The target is a PIN domain-containing protein from Actinomycetes.

Target sequence: MARRVKGRNTPPEAAFPTPLFVLDAQPFSLLGEDDPRIVARIAVARQEGFVPAISAVTLAEVRRAGEVGRRLAWQRSCLTVVPASEEVADLAARLLEDAGLDGHECVVGALVVATAAIGSGPAKVTSSDASHVPKLIAAAKLRRASPLGWVPI

Starting minibinder sequence: GEEEMVRKLDEILENAKTYEELILEVAKLYEEVMREPMEEFFKKYDEIEKENPGDEELIAKKIRKLSAEIHAKNADMMKVWDKHSKKVFKEFLQ

All structures and binding outcomes here are computed predictions, and none has been measured in an experiment.

## Design 1

Q: Our working design, the best so far, begins as the starting sequence. Is the p.Ala75Asp version predicted to be a better binder?

A: No, they are predicted to be on par. Neither alanine nor aspartate at this spot in the binder's third helix keeps a steady contact with the target, which probably explains why the added charge matters so little. We keep Ala75.

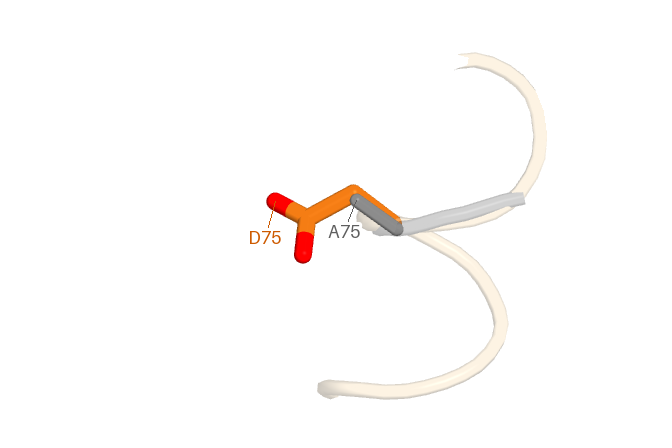
The p.Ala75Asp site, with the old binder overlaid on the new pose: old side chains are gray, new ones orange and target residues blue, though none is near enough to draw here. In every panel, a dashed line is a polar contact in that particular model; the text counts only contacts that most of the models share.

## Design 2

Q: Is the binder predicted to bind the target better with p.Glu31Ile?

A: Yes, far better in the prediction. Glu31, in the binder's second helix, only grazes target Val39, whereas isoleucine packs against target Pro36 and Val39. A hydrophobic side chain likely suits this nonpolar patch better than a carboxylate, which prefers to stay in water. The pose also shifts: binder Phe89 reaches target Ala43, and binder Arg64 no longer sits near the like charge of target Arg76. This becomes the working design.

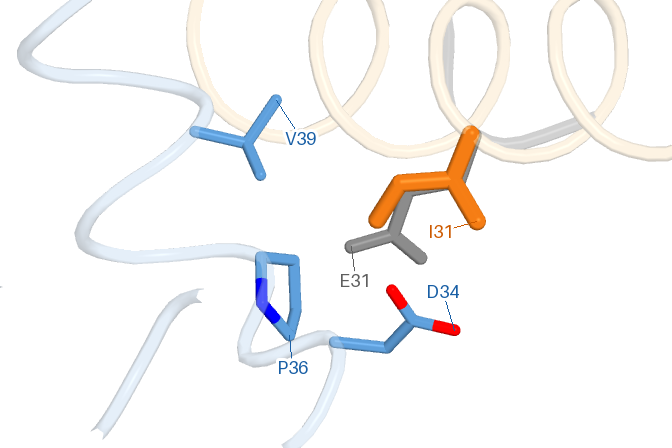
The p.Glu31Ile substitution beside target Asp34, Pro36 and Val39, with the old binder overlaid on the new pose.

## Design 3

Q: Would p.Leu24Trp + p.Ala27Phe + p.Phe42Arg be a gain or a loss for predicted binding?

A: A large predicted loss. In the working design, Leu24 rests on target Pro36, Ala27 on target Pro36, Val39 and Ala40, and Phe42 on target Arg70 and Arg71. The variant cannot be placed reliably, so its contacts are unknown. Bulky rings may crowd a close fit, and the new arginine may repel the target's arginines, but we cannot separate these effects. We keep none of the three.

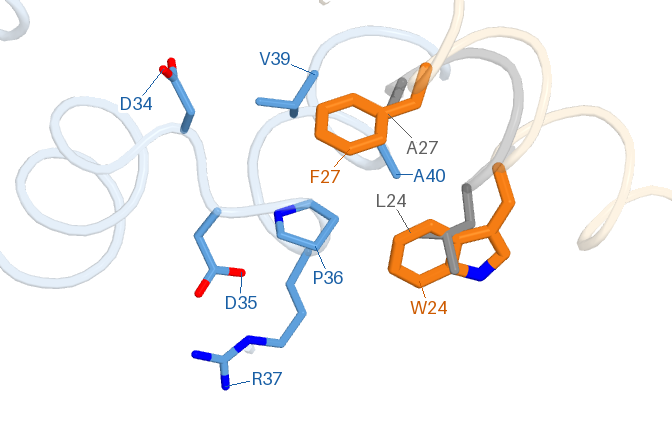
The p.Leu24Trp + p.Ala27Phe substitutions near target Asp34, Asp35, Pro36, Arg37, Val39 and Ala40.

## Design 4

Q: Help me check this one: is the p.Lys65Glu version expected to be a better binder than the working design?

A: No, the prediction puts them level. The charge reverses in the binder's third helix, but neither side chain has a lasting contact with the target. Lys65 stays.

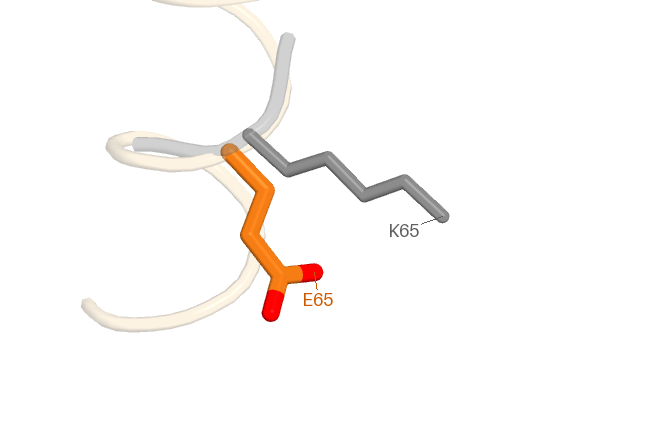
The p.Lys65Glu substitution, with no target residue near enough to show.

## Design 5

Q: Does modelled binding improve with p.Ala27Val?

A: No, modelled binding is worse. Binder Ala27 fits against target Pro36, Val39 and Ala40, and valine gives up Pro36. The pose shifts, taking binder Ile31 off target Pro36 and Val39, and binder Phe89 off target Ala43. The branched side chain seems to act as a wedge where only a methyl group fits. We keep Ala27.

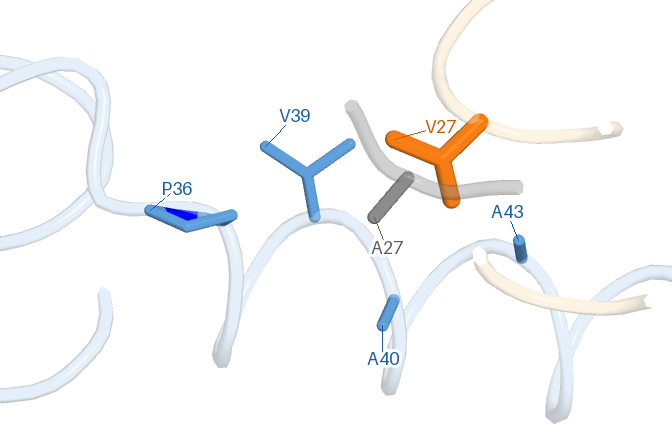
The p.Ala27Val substitution facing target Pro36, Val39, Ala40 and Ala43.

## Design 6

Q: Should we expect a gain or a loss in binding from p.Ile31Phe?

A: A large loss is predicted. Like isoleucine, phenylalanine touches target Val39, but it trades target Pro36 for the charged Asp34, and binder Phe89 leaves target Ala43. Being hydrophobic is apparently not enough: a broad, flat ring may fit this patch less well than a compact, branched chain. Ile31 stays.

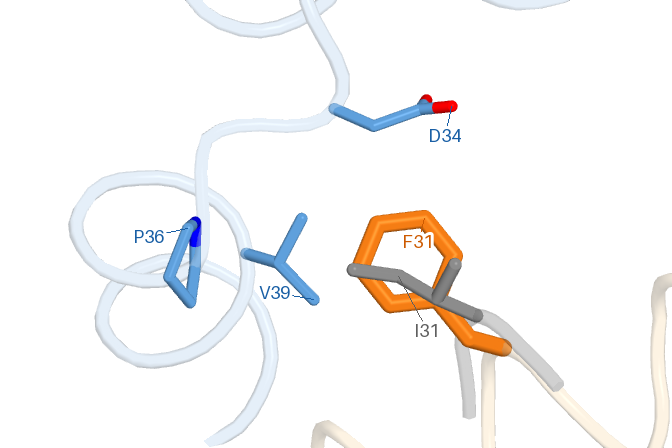
The p.Ile31Phe substitution with target Asp34, Pro36 and Val39.

## Design 7

Q: I would welcome your view: is the p.Phe41Asn version a better predicted binder than the working design?

A: No, they are computed to be about equal. Binder Phe41 lies against target Ala73 and Trp74, while the smaller, polar asparagine reaches only Trp74. The aromatic ring appears dispensable even though it sits in the interface. We carry on with Phe41.

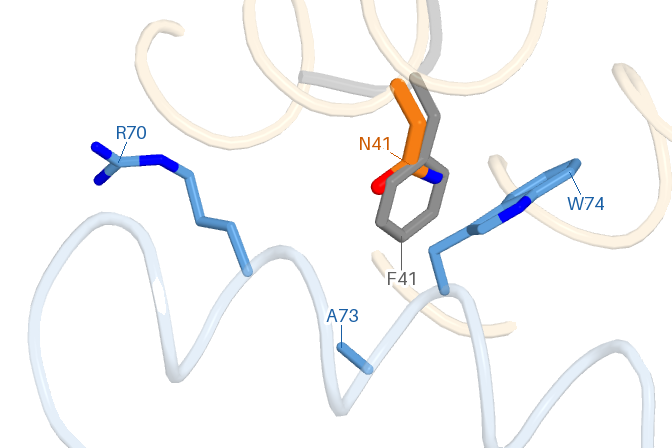
The p.Phe41Asn substitution beside target Arg70, Ala73 and Trp74.

## Design 8

Q: Is the binder expected to hold the target better with p.His84Arg?

A: No, predicted binding is about the same. Neither residue at this third-helix position engages the target steadily. Elsewhere, binder Leu24 picks up packing with target Arg37, to no evident benefit. His84 stays.

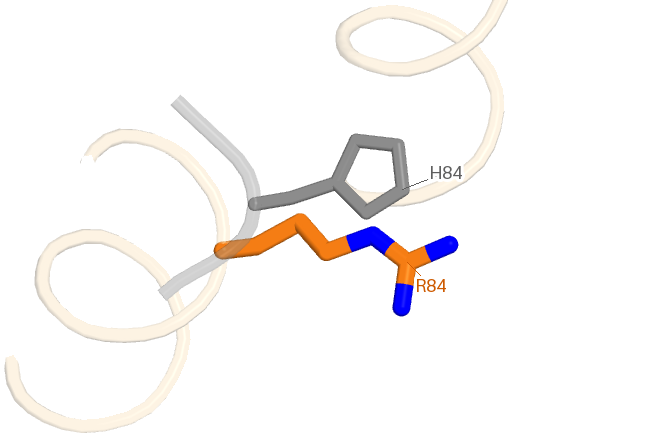
The p.His84Arg substitution, with no target residue within drawing range.

## Design 9

Q: Would p.Tyr30Val + p.Met38Tyr + p.Ser67Leu bring a gain or a loss in modelled binding?

A: A large modelled loss. At binder position 30, valine only brushes target Val39, where tyrosine packs. At 38, tyrosine keeps methionine's contact with target Trp74, adds target Arg71 and hydrogen-bonds to the backbone of target Glu67. At 67, serine's faint touch on target Ser77 becomes leucine packing against Trp74 and Ser77.

Nearby, binder Phe41 gains target Arg70, and binder Phe42 trades target Arg71 for Glu67. Binder His71, however, loses its packing and backbone hydrogen bond with target Ser77. The new contacts may be displacing more useful ones, though no single substitution can take the blame. All three are dropped.

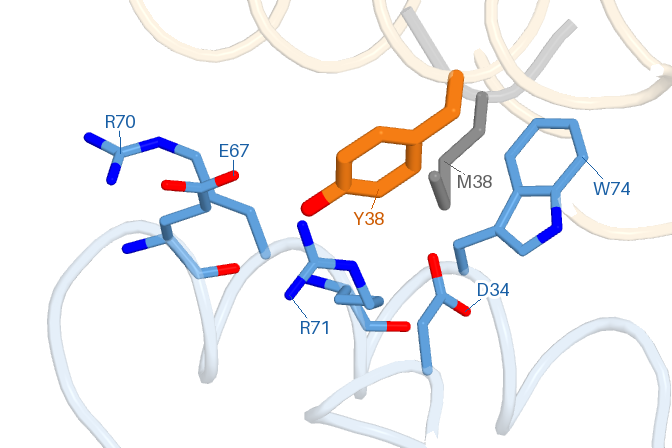
The p.Met38Tyr substitution among target Asp34, Glu67, Arg70, Arg71 and Trp74.

## Design 10

Q: Check this with me: does the prediction make the p.Tyr45Asp version a better binder than the working design?

A: No, it puts them on par. Binder Tyr45 leans on target Arg70. An aspartate could in principle pair with that arginine, but this one makes no steady target contact. Binder Lys86 also loses its packing with target Gln47, and neither loss seems costly. We keep Tyr45.

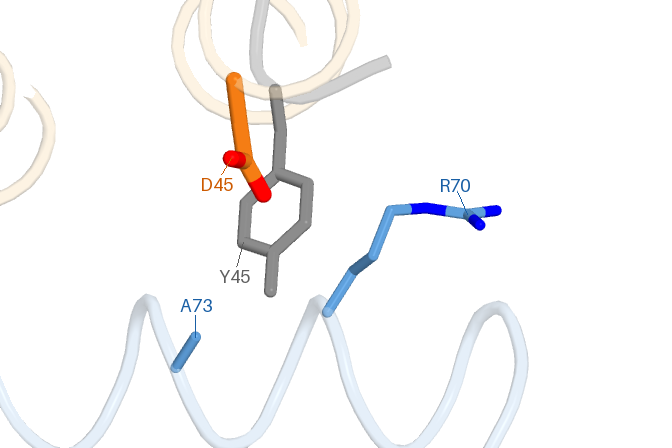
The p.Tyr45Asp substitution near target Arg70 and Ala73.

## Design 11

Q: Is binding predicted to be better with p.Tyr19Pro + p.Ala27Thr + p.Gly54Asp?

A: No, it is predicted to be far worse. Proline loses binder Tyr19's light touch on target Val44 and Gln47. Threonine at 27 keeps target Val39 but loses Pro36 and Ala40, while binder loop position 54 has no steady contact either way. In the shifted pose, binder Ser85 hydrogen-bonds to target Gln47, but binder Ile31 leaves target Pro36 and binder Phe89 leaves target Ala43.

Threonine is branched like valine and may crowd the same spot, and proline can disturb a helix, but their shares are unknown. The working design is unchanged.

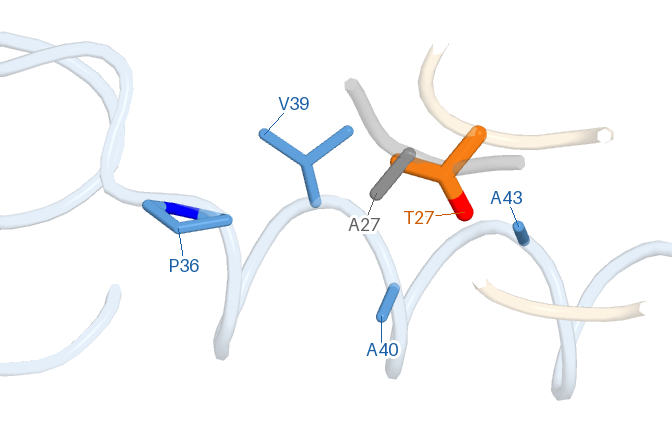
The p.Ala27Thr substitution facing target Pro36, Val39, Ala40 and Ala43.

## Design 12

Q: Is p.Phe89Thr a gain or a loss for computed binding?

A: Neither, by the prediction. Binder Phe89 packs with target Ala43 and Gln47. Threonine gives up Ala43 but stays against Gln47 and hydrogen-bonds to it, perhaps an even exchange. Meanwhile binder Lys28 gains target Pro36, and binder Lys86 loses target Gln47. Phe89 stays.

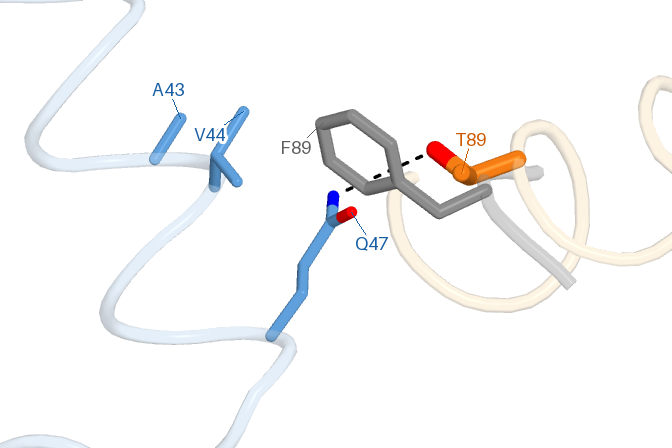
The p.Phe89Thr substitution with target Ala43, Val44 and Gln47.

## Design 13

Q: Help me judge: is the p.Pro37Leu version modelled as a better binder than the working design?

A: No, it is modelled as a much poorer one. Both side chains pack against target Trp74, but the pose moves. Binder His71 loses its packing with Trp74 and a hydrogen bond to target Ser77, and binder Ala27 leaves target Ala40, although binder Met78 gains target Arg46. Proline often bends a helix, and here it may shape the binder's second helix so that separate patches meet the target together. We keep Pro37.

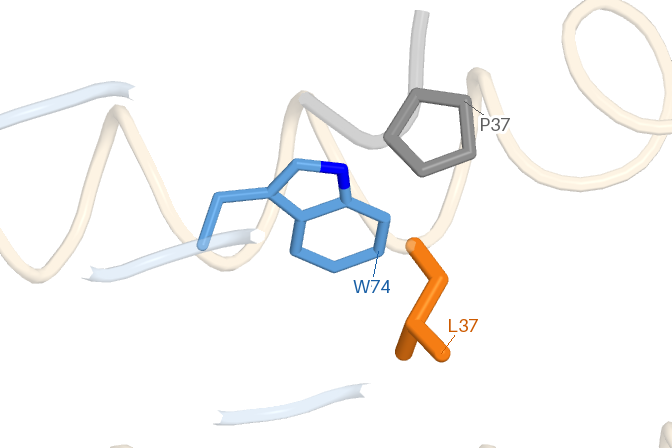
The p.Pro37Leu substitution next to target Trp74.

## Design 14

Q: Does the binder bind better in the prediction with p.Ile31Tyr?

A: No, predicted binding is far worse. Tyrosine keeps isoleucine's contact with target Val39, swaps target Pro36 for Asp34 and hydrogen-bonds to target Gln75. Binder Lys86 and Phe89 come away from target Gln47 and Ala43, respectively. As with phenylalanine, the ring seems a poor shape for this site, and the hydrogen bond does not rescue it. Ile31 stays.

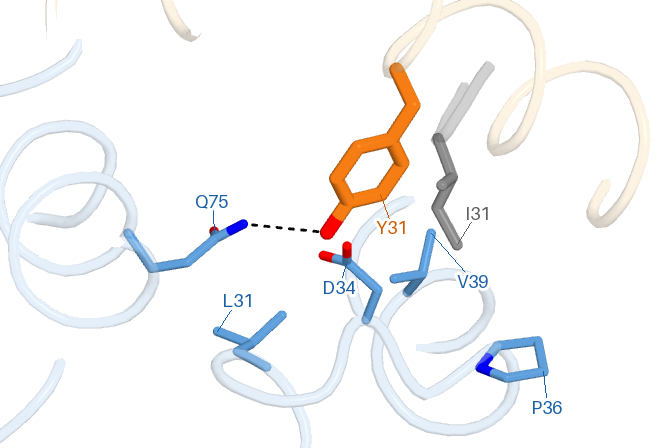
The p.Ile31Tyr substitution among target Leu31, Asp34, Pro36, Val39 and Gln75.

## Design 15

Q: Would p.Ile23Ala be a predicted gain or loss for binding?

A: A predicted gain. Binder Ile23 presses against target Ala40 and Val44, which alanine scarcely reaches. Other binder residues benefit, though: Tyr19 now packs against target Val44 and hydrogen-bonds to target Gln47, and Phe89 also meets Val44. Trimming one side chain may let the surrounding surface settle closer. Ala23 joins Ile31 in the working design.

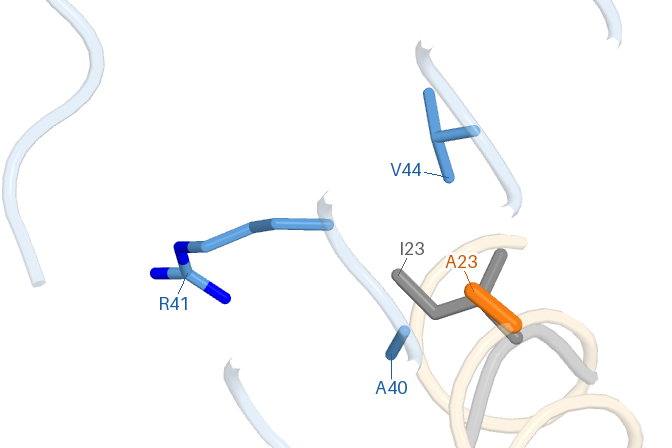
The p.Ile23Ala substitution facing target Ala40, Arg41 and Val44.

## Design 16

Q: What is your reading: is the p.Lys86Ser version expected to be a better binder than the working design?

A: No, they are expected to bind similarly. Binder Lys86 lies along target Gln47, while the shorter serine only skims it, and binder Tyr30 loses its packing with target Val39. These contacts appear to contribute little here. We keep Lys86.

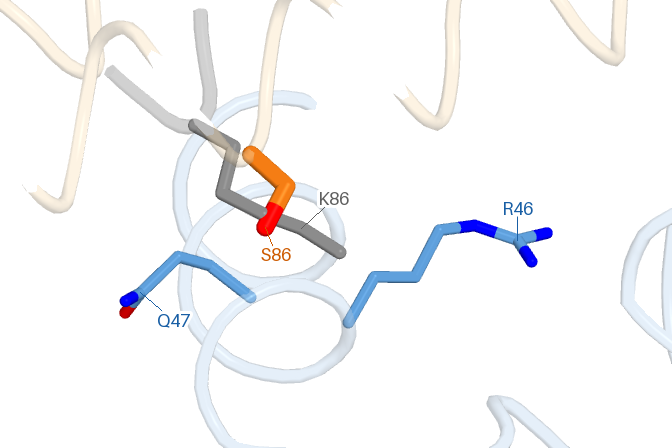
The p.Lys86Ser substitution near target Arg46 and Gln47.

## Design 17

Q: Does computed binding get better with p.Ser67Ala?

A: No, it is computed to be about the same. Serine and alanine at binder position 67 both make only glancing contact with target Ser77, so the binder's hydroxyl probably does little. Ser67 stays.

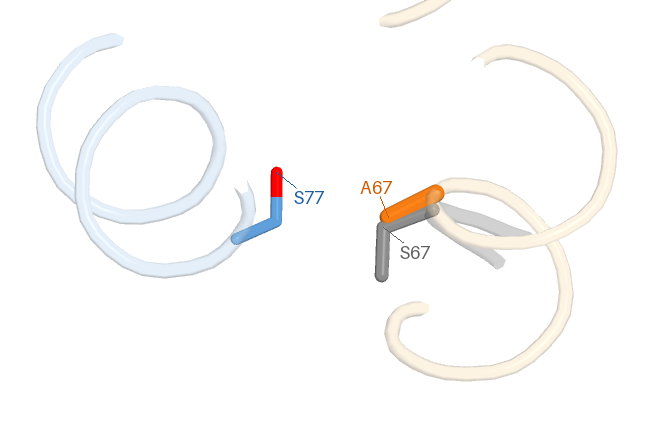
The p.Ser67Ala substitution beside target Ser77.

## Design 18

Q: Would p.Tyr19Phe + p.Leu24Glu + p.Phe42Ile be a gain or a loss for predicted binding?

A: A gain is predicted. Binder Phe19 stays against target Val44 but lacks tyrosine's hydrogen bond to target Gln47. Binder Glu24 gives up leucine's packing with target Pro36 and just brushes target Ala40. Binder Ile42 rests on target Arg70 and Arg71, as phenylalanine does.

Elsewhere, binder Tyr45 gains packing with target Ala73, and binder Asp46 with target Arg70. That stretch of helix may sit more snugly, but the contacts do not clearly explain the gain, and no substitution can be credited alone. All three enter the working design.

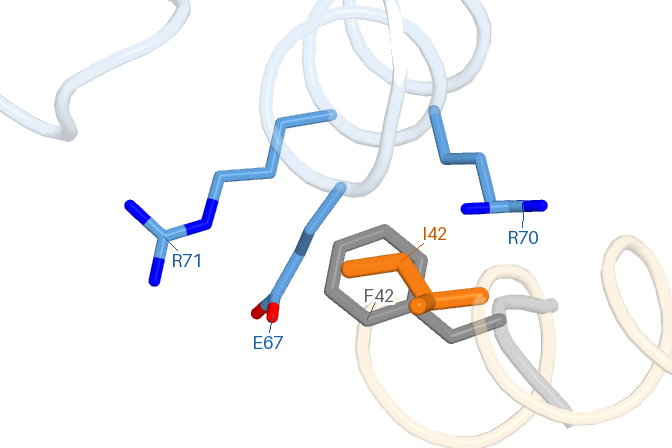
The p.Phe42Ile substitution with target Glu67, Arg70 and Arg71.

## What the target wants

The best design overall is design 18, which carries p.Tyr19Phe + p.Ile23Ala + p.Leu24Glu + p.Glu31Ile + p.Phe42Ile. It is predicted to bind far better than the start, with a confidently modelled interface.

Final sequence: GEEEMVRKLDEILENAKTFEELAEEVAKLYIEVMREPMEEFIKKYDEIEKENPGDEELIAKKIRKLSAEIHAKNADMMKVWDKHSKKVFKEFLQ

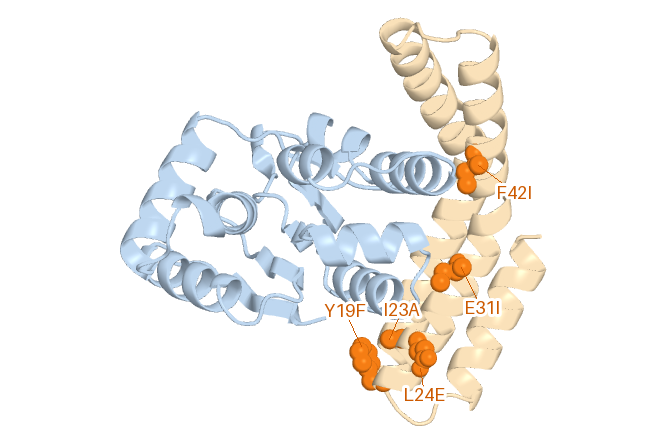
The whole final complex, with the target pale blue, the binder pale orange and side chains that differ from the start as orange spheres.

Along the target helix running through Pro36, Val39, Ala40 and Val44, the predictions favor compact, nonpolar side chains on the binder: isoleucine at 31 and alanine at 23 and 27. Binder Phe19 and Phe89 cover target Val44, although threonine does about as well at 89 when tried.

Around target Trp74 and Ser77, they favor keeping binder Pro37, which packs against the tryptophan along with binder Met38, Phe41, Ile70 and His71. His71 also hydrogen-bonds to target Ser77 and looks important, though it is never itself substituted. Target Arg70 receives packing from binder Ile42 and Tyr45, and salt bridges from binder Asp46 and Glu49. The rings at 41 and 45 each appear replaceable.

The predictions argue against glutamate or an aromatic ring at binder position 31, added bulk at 27, and leucine in place of Pro37. Charge changes away from the interface make little difference. Above all, they favor side chains sized to let the neighboring contacts form.